# Designing a minibinder against a bacterial PIN domain-containing protein

Target sequence: MNIVLDTSVLVAAMRSQHGASQQLLRQLPSPHFTPALSVALYMEWQSVLTRPEHRPPGISNAQMLGFLRYLASLSRLQDIYYLWRPFLRDPTDDMVLECAVASHSRFIVTHNIKDFRRSQELGVEAVMPSHCLKHLETLP

Starting binder sequence: MSLEELIEEFKRVYNQKENGEISKEEFIAKMRPITKAMWEEYKKENGEDEDSAWWFLLQVIFAVLA

Computed backbone of the complex, before any changes:
């Protein structure tokens, strides 16, 4: 299945050695899911994850960008031909939703599920990383 | 394979992909068993602490792919 990883998932995985975000990411490459990624979402990842408050101690911007490049190498690269904006309250969230709709993703994985409540109208469910992990456990 | 040998294989396969020597599909197919084996070897040496395994993978990625 395809999923879209919201930037909040990557931030949580870099901030904490615990939790569902890192547990989800460490399964990659997975036989059960593939991250979908647009150019706009990739640029957002780069912008946010290279900030000093989100970068792990002692890690350079070049090293963080290397990690994002690796994650992109495992992802389905999704072209966006139509913009659905404005649809959600925040244009950053519209970018994530557009990637998810275009890629036929099952989930938007995010810590901010309330910001995506309308995504079900377009056939995409917004879930916490823990919910995504629980769903993956039901697969063969 | 030892953990060191698996890390070298990880690097080799990643470079093959970056150099255009293998397709994305081939890259994913090769990387899946390599990363799985790295997790298993790490856990043998360090126990079942999955949080340490995440930090280990990050250190490999930061060292190899920067």
């Amino acid at each position: 299945m395809n999923i879209v990883l919201d930037t909040s998932v990557l931030v949580a995985a870099m901030r904490s050695q615990h939790g569902a975000s890192q547990q989800l990411l460490r399964q990659l490459p997975s036989p059960h899911f593939t991250p979908a990624l647009s150019v706009a979402l990739y640029m957002e990842w780069q912008s946010v994850l290279t900030r000093p408050e989100h970068r792990p101690p002692g890690i350079s911007n070049a090293q963080m960008l290397g990690f994002l490049r690796y994650l992109a190498s495992l992802s389905r690269l999704q072209d966006i031909y139509y913009l659905w904006r404005p649809f959600l309250r925040d244009p950053t969230d519209d970018m994530v939703l557009e990637c998810a709709v275009a890629s036929h993703s099952r989930f938007i994985v995010t810590h901010n599920i309330k910001d995506f409540r309308r995504s079900q109208e377009l056939g995409v469910e917004a879930v916490m990383p823990s919910h995504c992990l629980k769903h993956l456990e039901t697969l063969p | 394979m030892s953990l060191e040998e698996l890390i070298e294989e990880f690097k080799r396969v990643y470079n093959q992909k970056e150099n255009g020597e293998i397709s994305k599909e081939e890259f994913i197919a090769k990387m899946r068993p390599i990363t799985k084996a790295m997790w298993e070897e790490y856990k043998k040496e360090n126990g079942e602490d999955e949080d340490s395994a995440w930090w280990f993978l990050l250190q490999v990625i930061f060292a190899v792919l920067a």

All structures and binding outcomes here are computed predictions, and none comes from an experiment.

## 1. M31→E/T35→K

The starting binder, our current lead, is altered by M31→E/T35→K, and its predicted grip on the target loosens greatly. Both positions lie in binder helix 2, where M31 rests against target Y70 and T35 against target P29. The new E31 contacts both and hydrogen-bonds to Y70, while K35 bonds to the backbone of target L28. However, binder F27 leaves target S73 and L74, and binder R32 loses its bond to the target S30 backbone. Burying charges on a largely nonpolar patch probably costs more than the new bonds repay, though neither change can be blamed alone. Both are dropped.

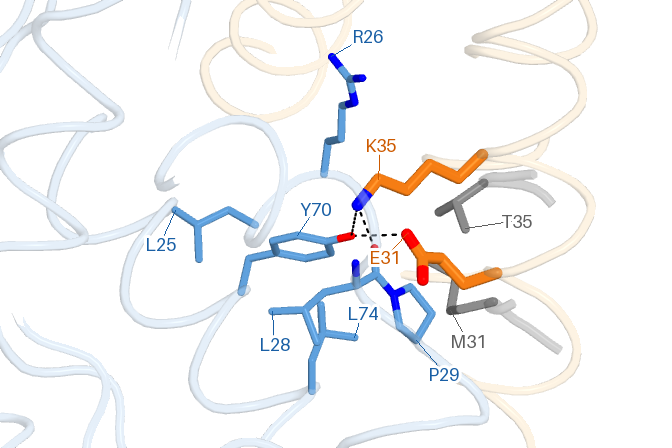
M31→E/T35→K near target L28, P29 and Y70, with old side chains in gray, new ones in orange and target residues in blue. In every panel, a dashed line is a polar contact in that particular model; a bond that most other predictions lack is treated as absent in the text.

## 2. R32→K/F62→I

With R32→K/F62→I, the predicted interface is worse than that of the current lead. In binder helix 2, K32 still meets target P29 and P31 but lacks arginine's hydrogen bond to the S30 backbone. In helix 3, F62 spans target P56, I59, Q63 and F67, whereas the smaller isoleucine reaches only Q63. Either loss could contribute, and the pair is discarded.

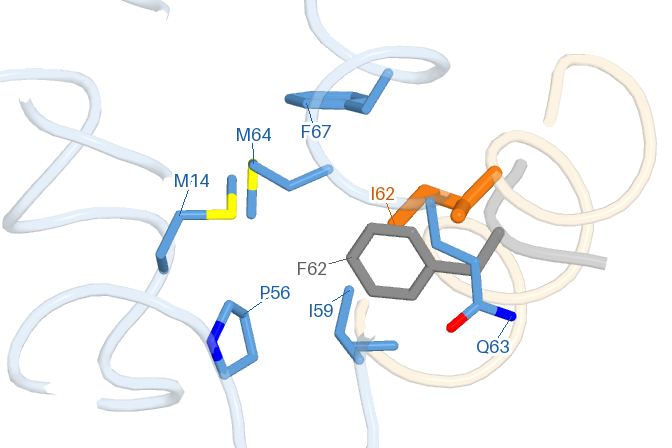
F62→I beside target P56, I59, Q63 and F67.

## 3. R32→L

Taken alone, R32→L is expected to bind less tightly than the current lead. Leucine keeps the contact with target P31 but loses P29, and its hydrocarbon side chain cannot bond to the S30 backbone. Nonpolar contact alone seems insufficient at this target loop, so the binder keeps R32.

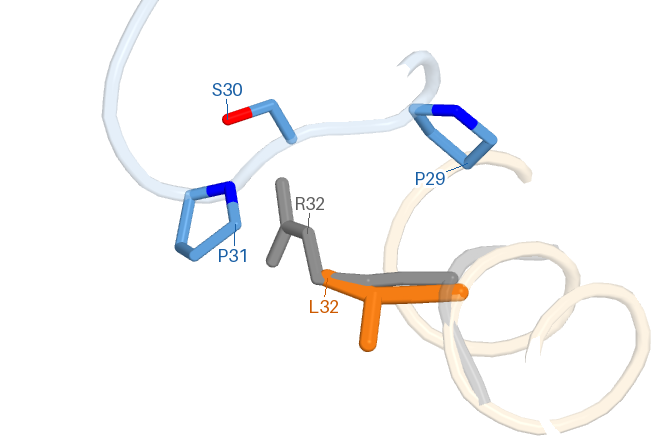
R32→L beside target P29, S30 and P31.

## 4. R32→K

Introducing R32→K lowers predicted binding. Lysine preserves the positive charge and the contact with target P29, yet gives up P31 and the S30 bond. This suggests that arginine's reach and flat, hydrogen-bonding guanidinium group matter more than charge alone. Again the binder keeps R32.

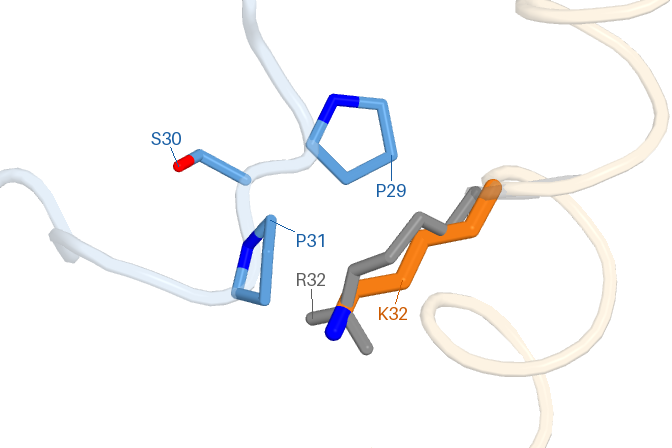
R32→K at the target loop of P29, S30 and P31.

## 5. F10→Y/F62→R

Think of F10→Y/F62→R as a large downgrade to predicted binding. In the current lead, F10 of helix 1 lies against target Y70, and F62 sits among target P56, I59, Q63 and F67. The mutant cannot be placed reliably on the target, so its contacts are unknown. A charge in the mostly hydrophobic site of binder F62 is a plausible cause, but the tyrosine hydroxyl may also contribute. Neither change is kept.

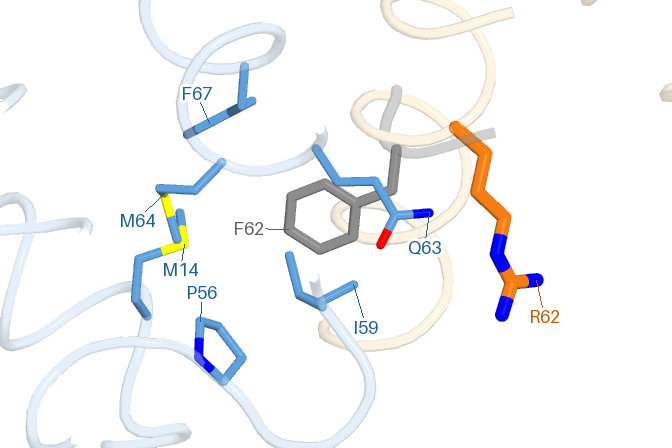
F62→R with target M14, P56, I59 and F67.

## 6. A66→G

The A66→G mutant outperforms the current lead in predicted binding. Alanine, the binder's last residue, leans on target Q63, while glycine only grazes A62 and Q63. Elsewhere, binder M31 gains target P29 and some contacts lapse, including binder F62 with target P56. The contacts do not clearly explain the gain. This mutant becomes the current lead.

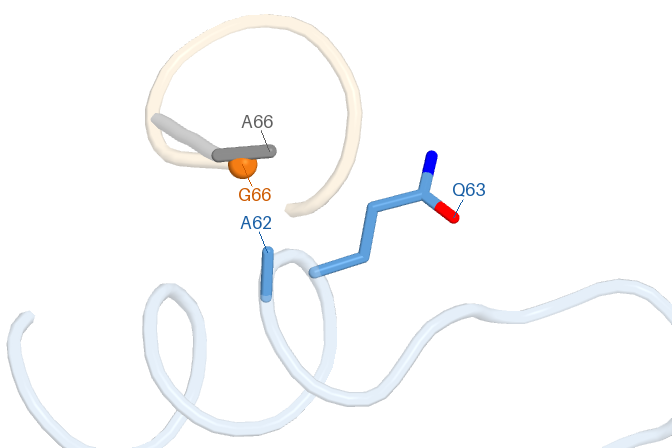
A66→G next to target A62 and Q63.

## 7. K17→F/D51→E

The binder is altered by K17→F/D51→E, which tightens its modelled grip. In helix 1, K17 of the current lead hardly reaches target S73, whereas phenylalanine settles against it. In helix 3, the longer acid at position 51 trades a hydrogen bond to target Q22 for one to S16. Binder K24 also gains a bond to the target S73 backbone. Closer packing or the relocated bond could be responsible, and both changes are carried forward.

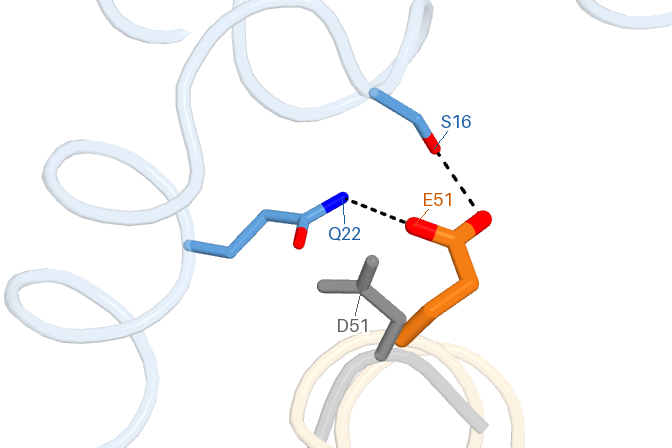
D51→E with target S16 and Q22.

## 8. Y14→W/F27→H

With Y14→W/F27→H, the predicted interface is better than that of the current lead. Y14 in binder helix 1 contacts target Y70, and the broader tryptophan covers R69, Y70 and S73 along the same target helix. In binder helix 2, H27 gives up phenylalanine's contact with target L74 but stays against S73 and adds a hydrogen bond to it. Wider aromatic coverage and a polar partner for the serine may both help. The pair joins the current lead.

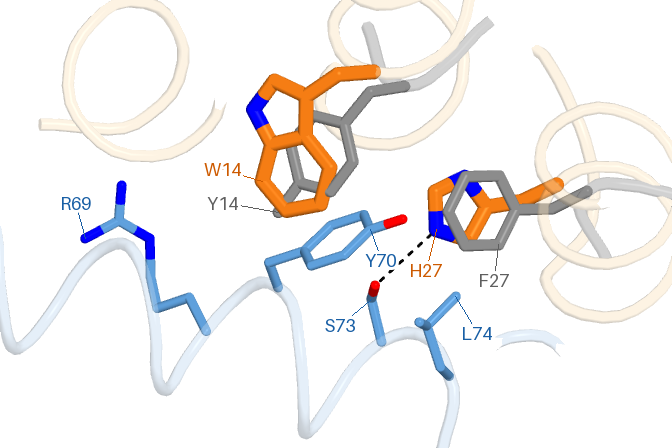
Y14→W/F27→H against target R69, Y70, S73 and L74.

## 9. W39→Y/I61→Q

The W39→Y/I61→Q mutant is expected to bind less tightly than the current lead. In binder helix 2, Y39 keeps tryptophan's contact with target R26 and adds a hydrogen bond. In helix 3, I61 lies against target F67 and Y70, but glutamine retains only F67. A polar amide probably suits this aromatic patch poorly, although its effect is not isolated. Both changes are dropped.

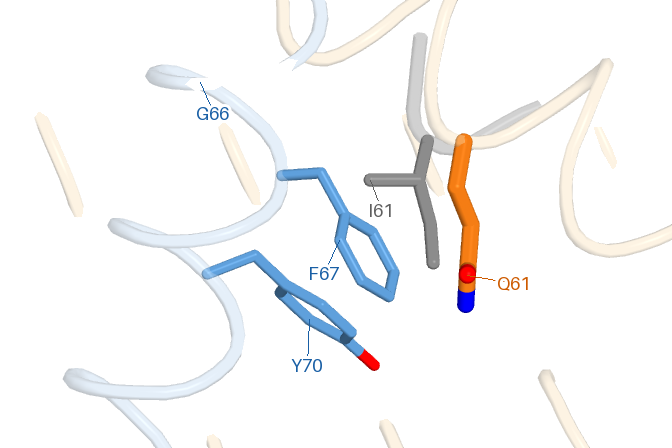
I61→Q near target G66, F67 and Y70.

## 10. I28→L

Introducing I28→L leaves predicted binding about the same. Either isomer at this helix 2 position rests on target L74, so the site appears indifferent to where the side chain branches. Binder K24 loses its bond to the target A72 backbone at no evident cost. The current lead retains I28.

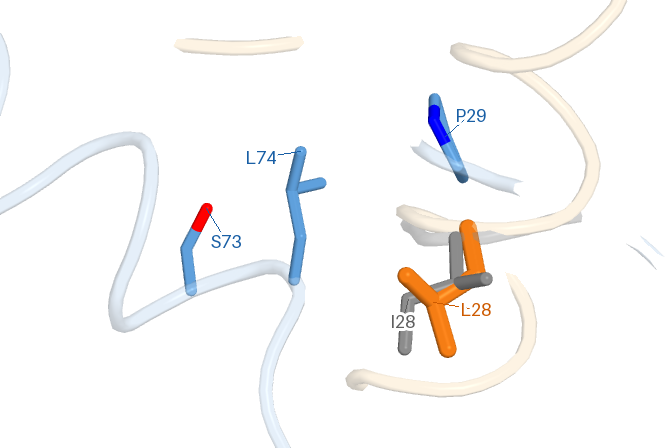
I28→L beside target P29, S73 and L74.

## 11. I28→L/K36→R

Think of I28→L/K36→R as roughly neutral for predicted binding. Binder L28 now reaches target P29 as well as L74, while position 36, farther along helix 2, has no lasting target contact as lysine or arginine. Binder K24 loses bonds to the backbone of target A72 and S73, which shows that individual contacts can shift with little net effect. Neither change is adopted.

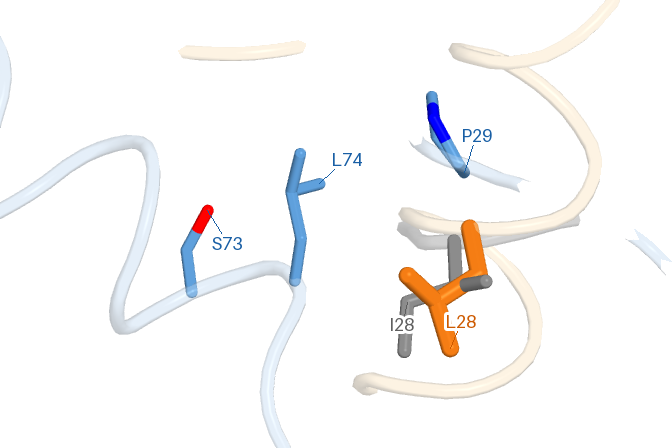
I28→L with target P29, S73 and L74 around it.

## 12. S52→A

Predicted binding of the S52→A mutant parallels that of the current lead. Neither serine nor alanine at this helix 3 position engages the target consistently, so removing the hydroxyl presumably takes nothing from the interface. The binder keeps S52.

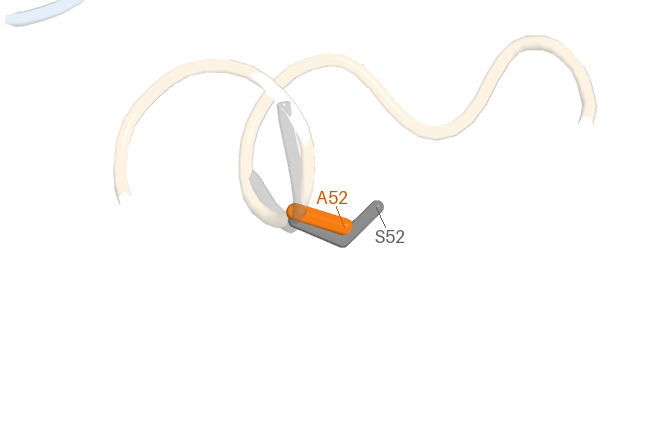
S52→A, with no target residue near enough to be drawn.

## 13. W54→K

The binder is altered by W54→K, and its predicted grip loosens sharply. W54 in helix 3 nestles among target A13, Q22, L25, R26 and F67 and hydrogen-bonds to the A13 backbone. Lysine reaches only target S16, and binder W55 and L58 both lose target M14. A slender, charged chain apparently cannot replace an indole that fills the site while donating a hydrogen bond. This single change marks W54 as a likely anchor, and the tryptophan stays.

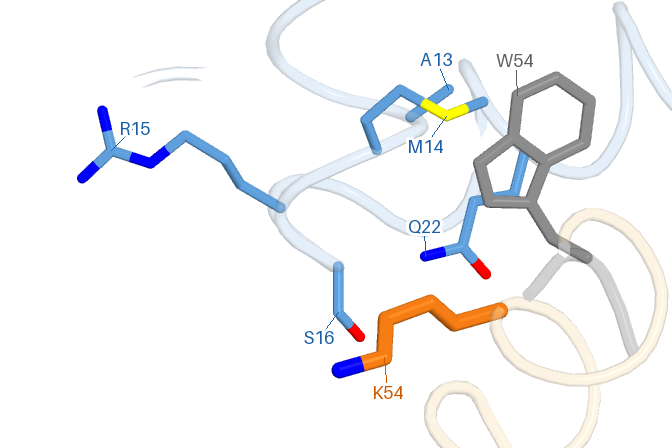
W54→K near target A13, M14, S16 and Q22, with the old binder laid onto the new pose.

## 14. L58→V/F62→I

With L58→V/F62→I, the predicted interface is about as good as that of the current lead. Both helix 3 side chains shrink but remain hydrophobic. V58 keeps target F67 and loses M14, while I62 keeps target I59 and Q63 and loses F67. This patch seems to tolerate trimming, which suggests that R32→K may account for the decline in mutant 2, although the surrounding sequence now differs. The current lead is unchanged.

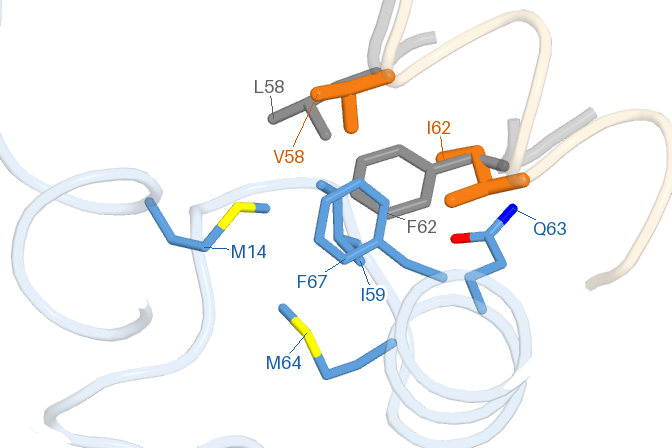
L58→V/F62→I among target M14, I59, Q63 and F67.

## 15. L58→V

Taken alone, L58→V is expected to bind about as tightly as the current lead. Leucine sits against target M14 and F67, whereas the shorter valine merely brushes them. Close packing here appears less important than at binder W54, one helical turn away. L58 is retained.

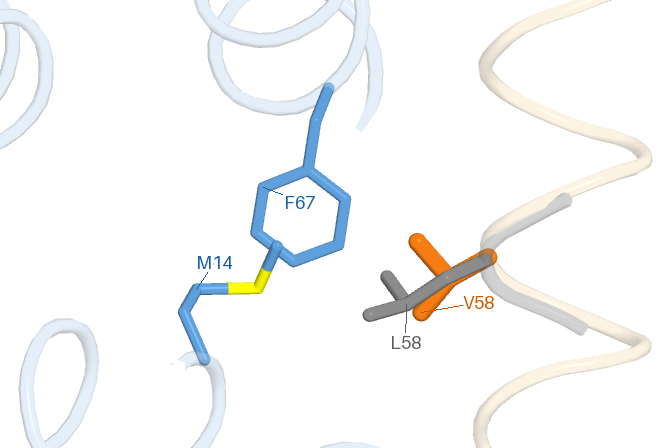
L58→V beside target M14 and F67.

## 16. E51→L/W54→H

Introducing E51→L/W54→H greatly lowers predicted binding. In helix 3, E51 contacts target S16, but leucine only skims Q17 and H18. H54 leaves the tryptophan's site for target P56 and P57, and the binder shifts on the target. As with lysine, losing the large indole is the likeliest cause, though the leucine may add to the damage. Both changes are discarded.

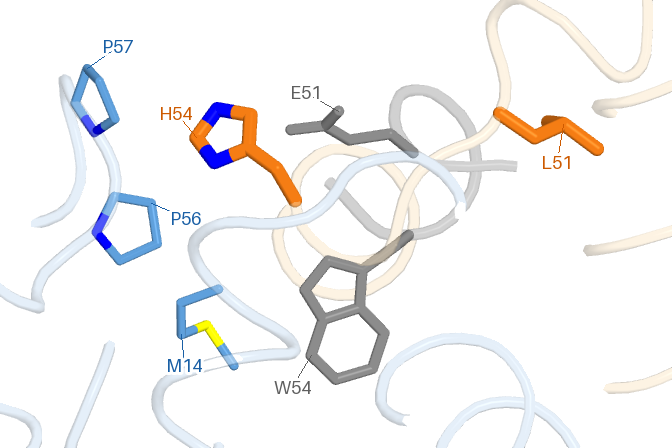
E51→L/W54→H near target M14, P56 and P57, with the old binder laid onto the new pose.

## 17. E40→D

Think of E40→D as neutral for predicted binding. The change shortens an acidic side chain in binder helix 2 while preserving its charge. Neither version makes a stable contact with the target, which probably explains the indifference. The current lead keeps E40.

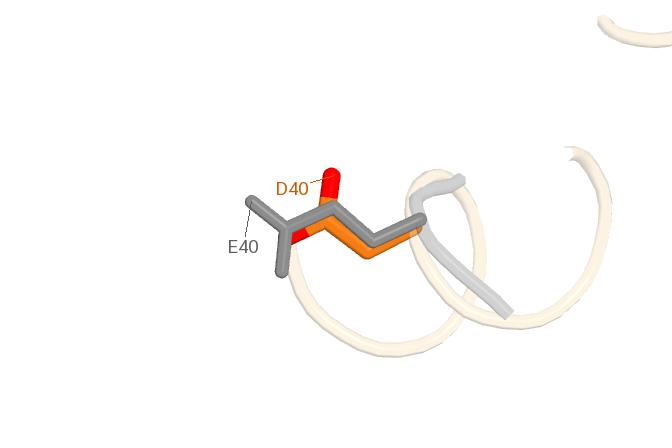
E40→D, with no target residue close enough to show.

## 18. H27→N/I28→G

The H27→N/I28→G mutant underperforms the current lead in predicted binding. In helix 2, N27 loses histidine's hydrogen bond to target S73 and scarcely reaches that residue. G28 has no side chain to replace isoleucine against target L74, and binder R32 also loses its bond to the target S30 backbone. Lost packing and glycine's tendency to destabilize helices could both contribute. Neither change is kept.

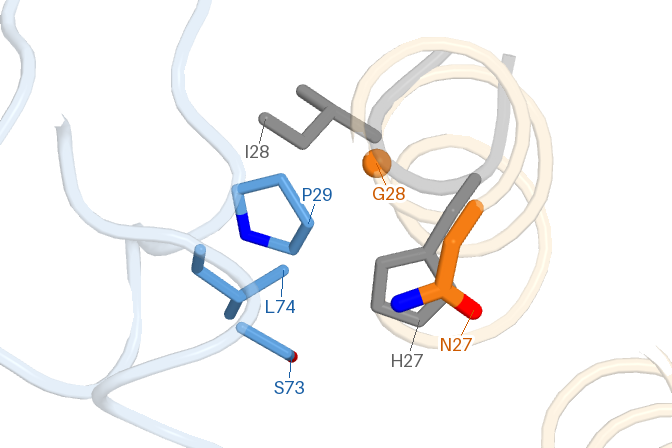
H27→N/I28→G beside target P29, S73 and L74.

## What this target wants from a binder

The best design is mutant 8, which carries Y14→W/K17→F/F27→H/D51→E/A66→G. Its interface is modelled with confidence, and its predicted binding is far better than that of the starting binder.

Final binder sequence: MSLEELIEEFKRVWNQFENGEISKEEHIAKMRPITKAMWEEYKKENGEDEESAWWFLLQVIFAVLG

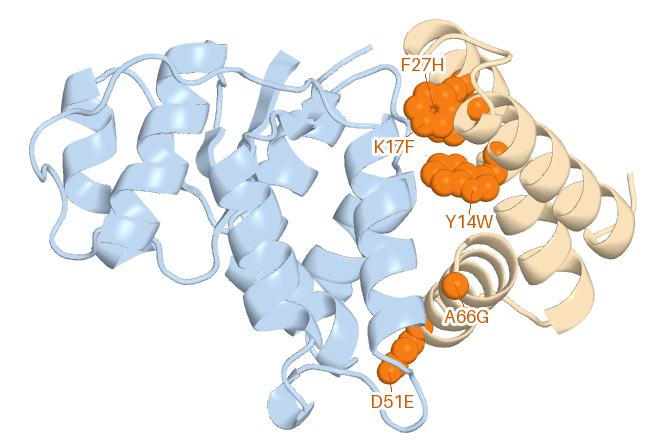
The final complex, with the target in pale blue, the binder in pale orange and side chains that differ from the start as orange spheres.

The predictions most clearly favor tryptophan at binder position 54 and arginine at 32. Each combines packing with a hydrogen bond to the target backbone, at A13 and S30 respectively, and every replacement tried lowers predicted binding.

Along the target helix bearing R69, Y70, S73 and L74, they favor binder rings W14, F17 and H27, with isoleucine or leucine at 28 and with K24 bonding to the target backbone. These rings, like binder E51, arrive in paired changes, so their separate contributions are uncertain. The terminal glycine helps on its own, for unclear reasons.

Around target F67, the predictions favor hydrophobic side chains at binder positions 58, 61 and 62, with room for smaller ones at 58 and 62. Paired changes argue against charges at binder positions 31, 35 and 62, a polar amide at 61, and cutting back 27 and 28 together. Conservative changes at 36, 40 and 52, which lack steady contact with the target, offer no predicted gain.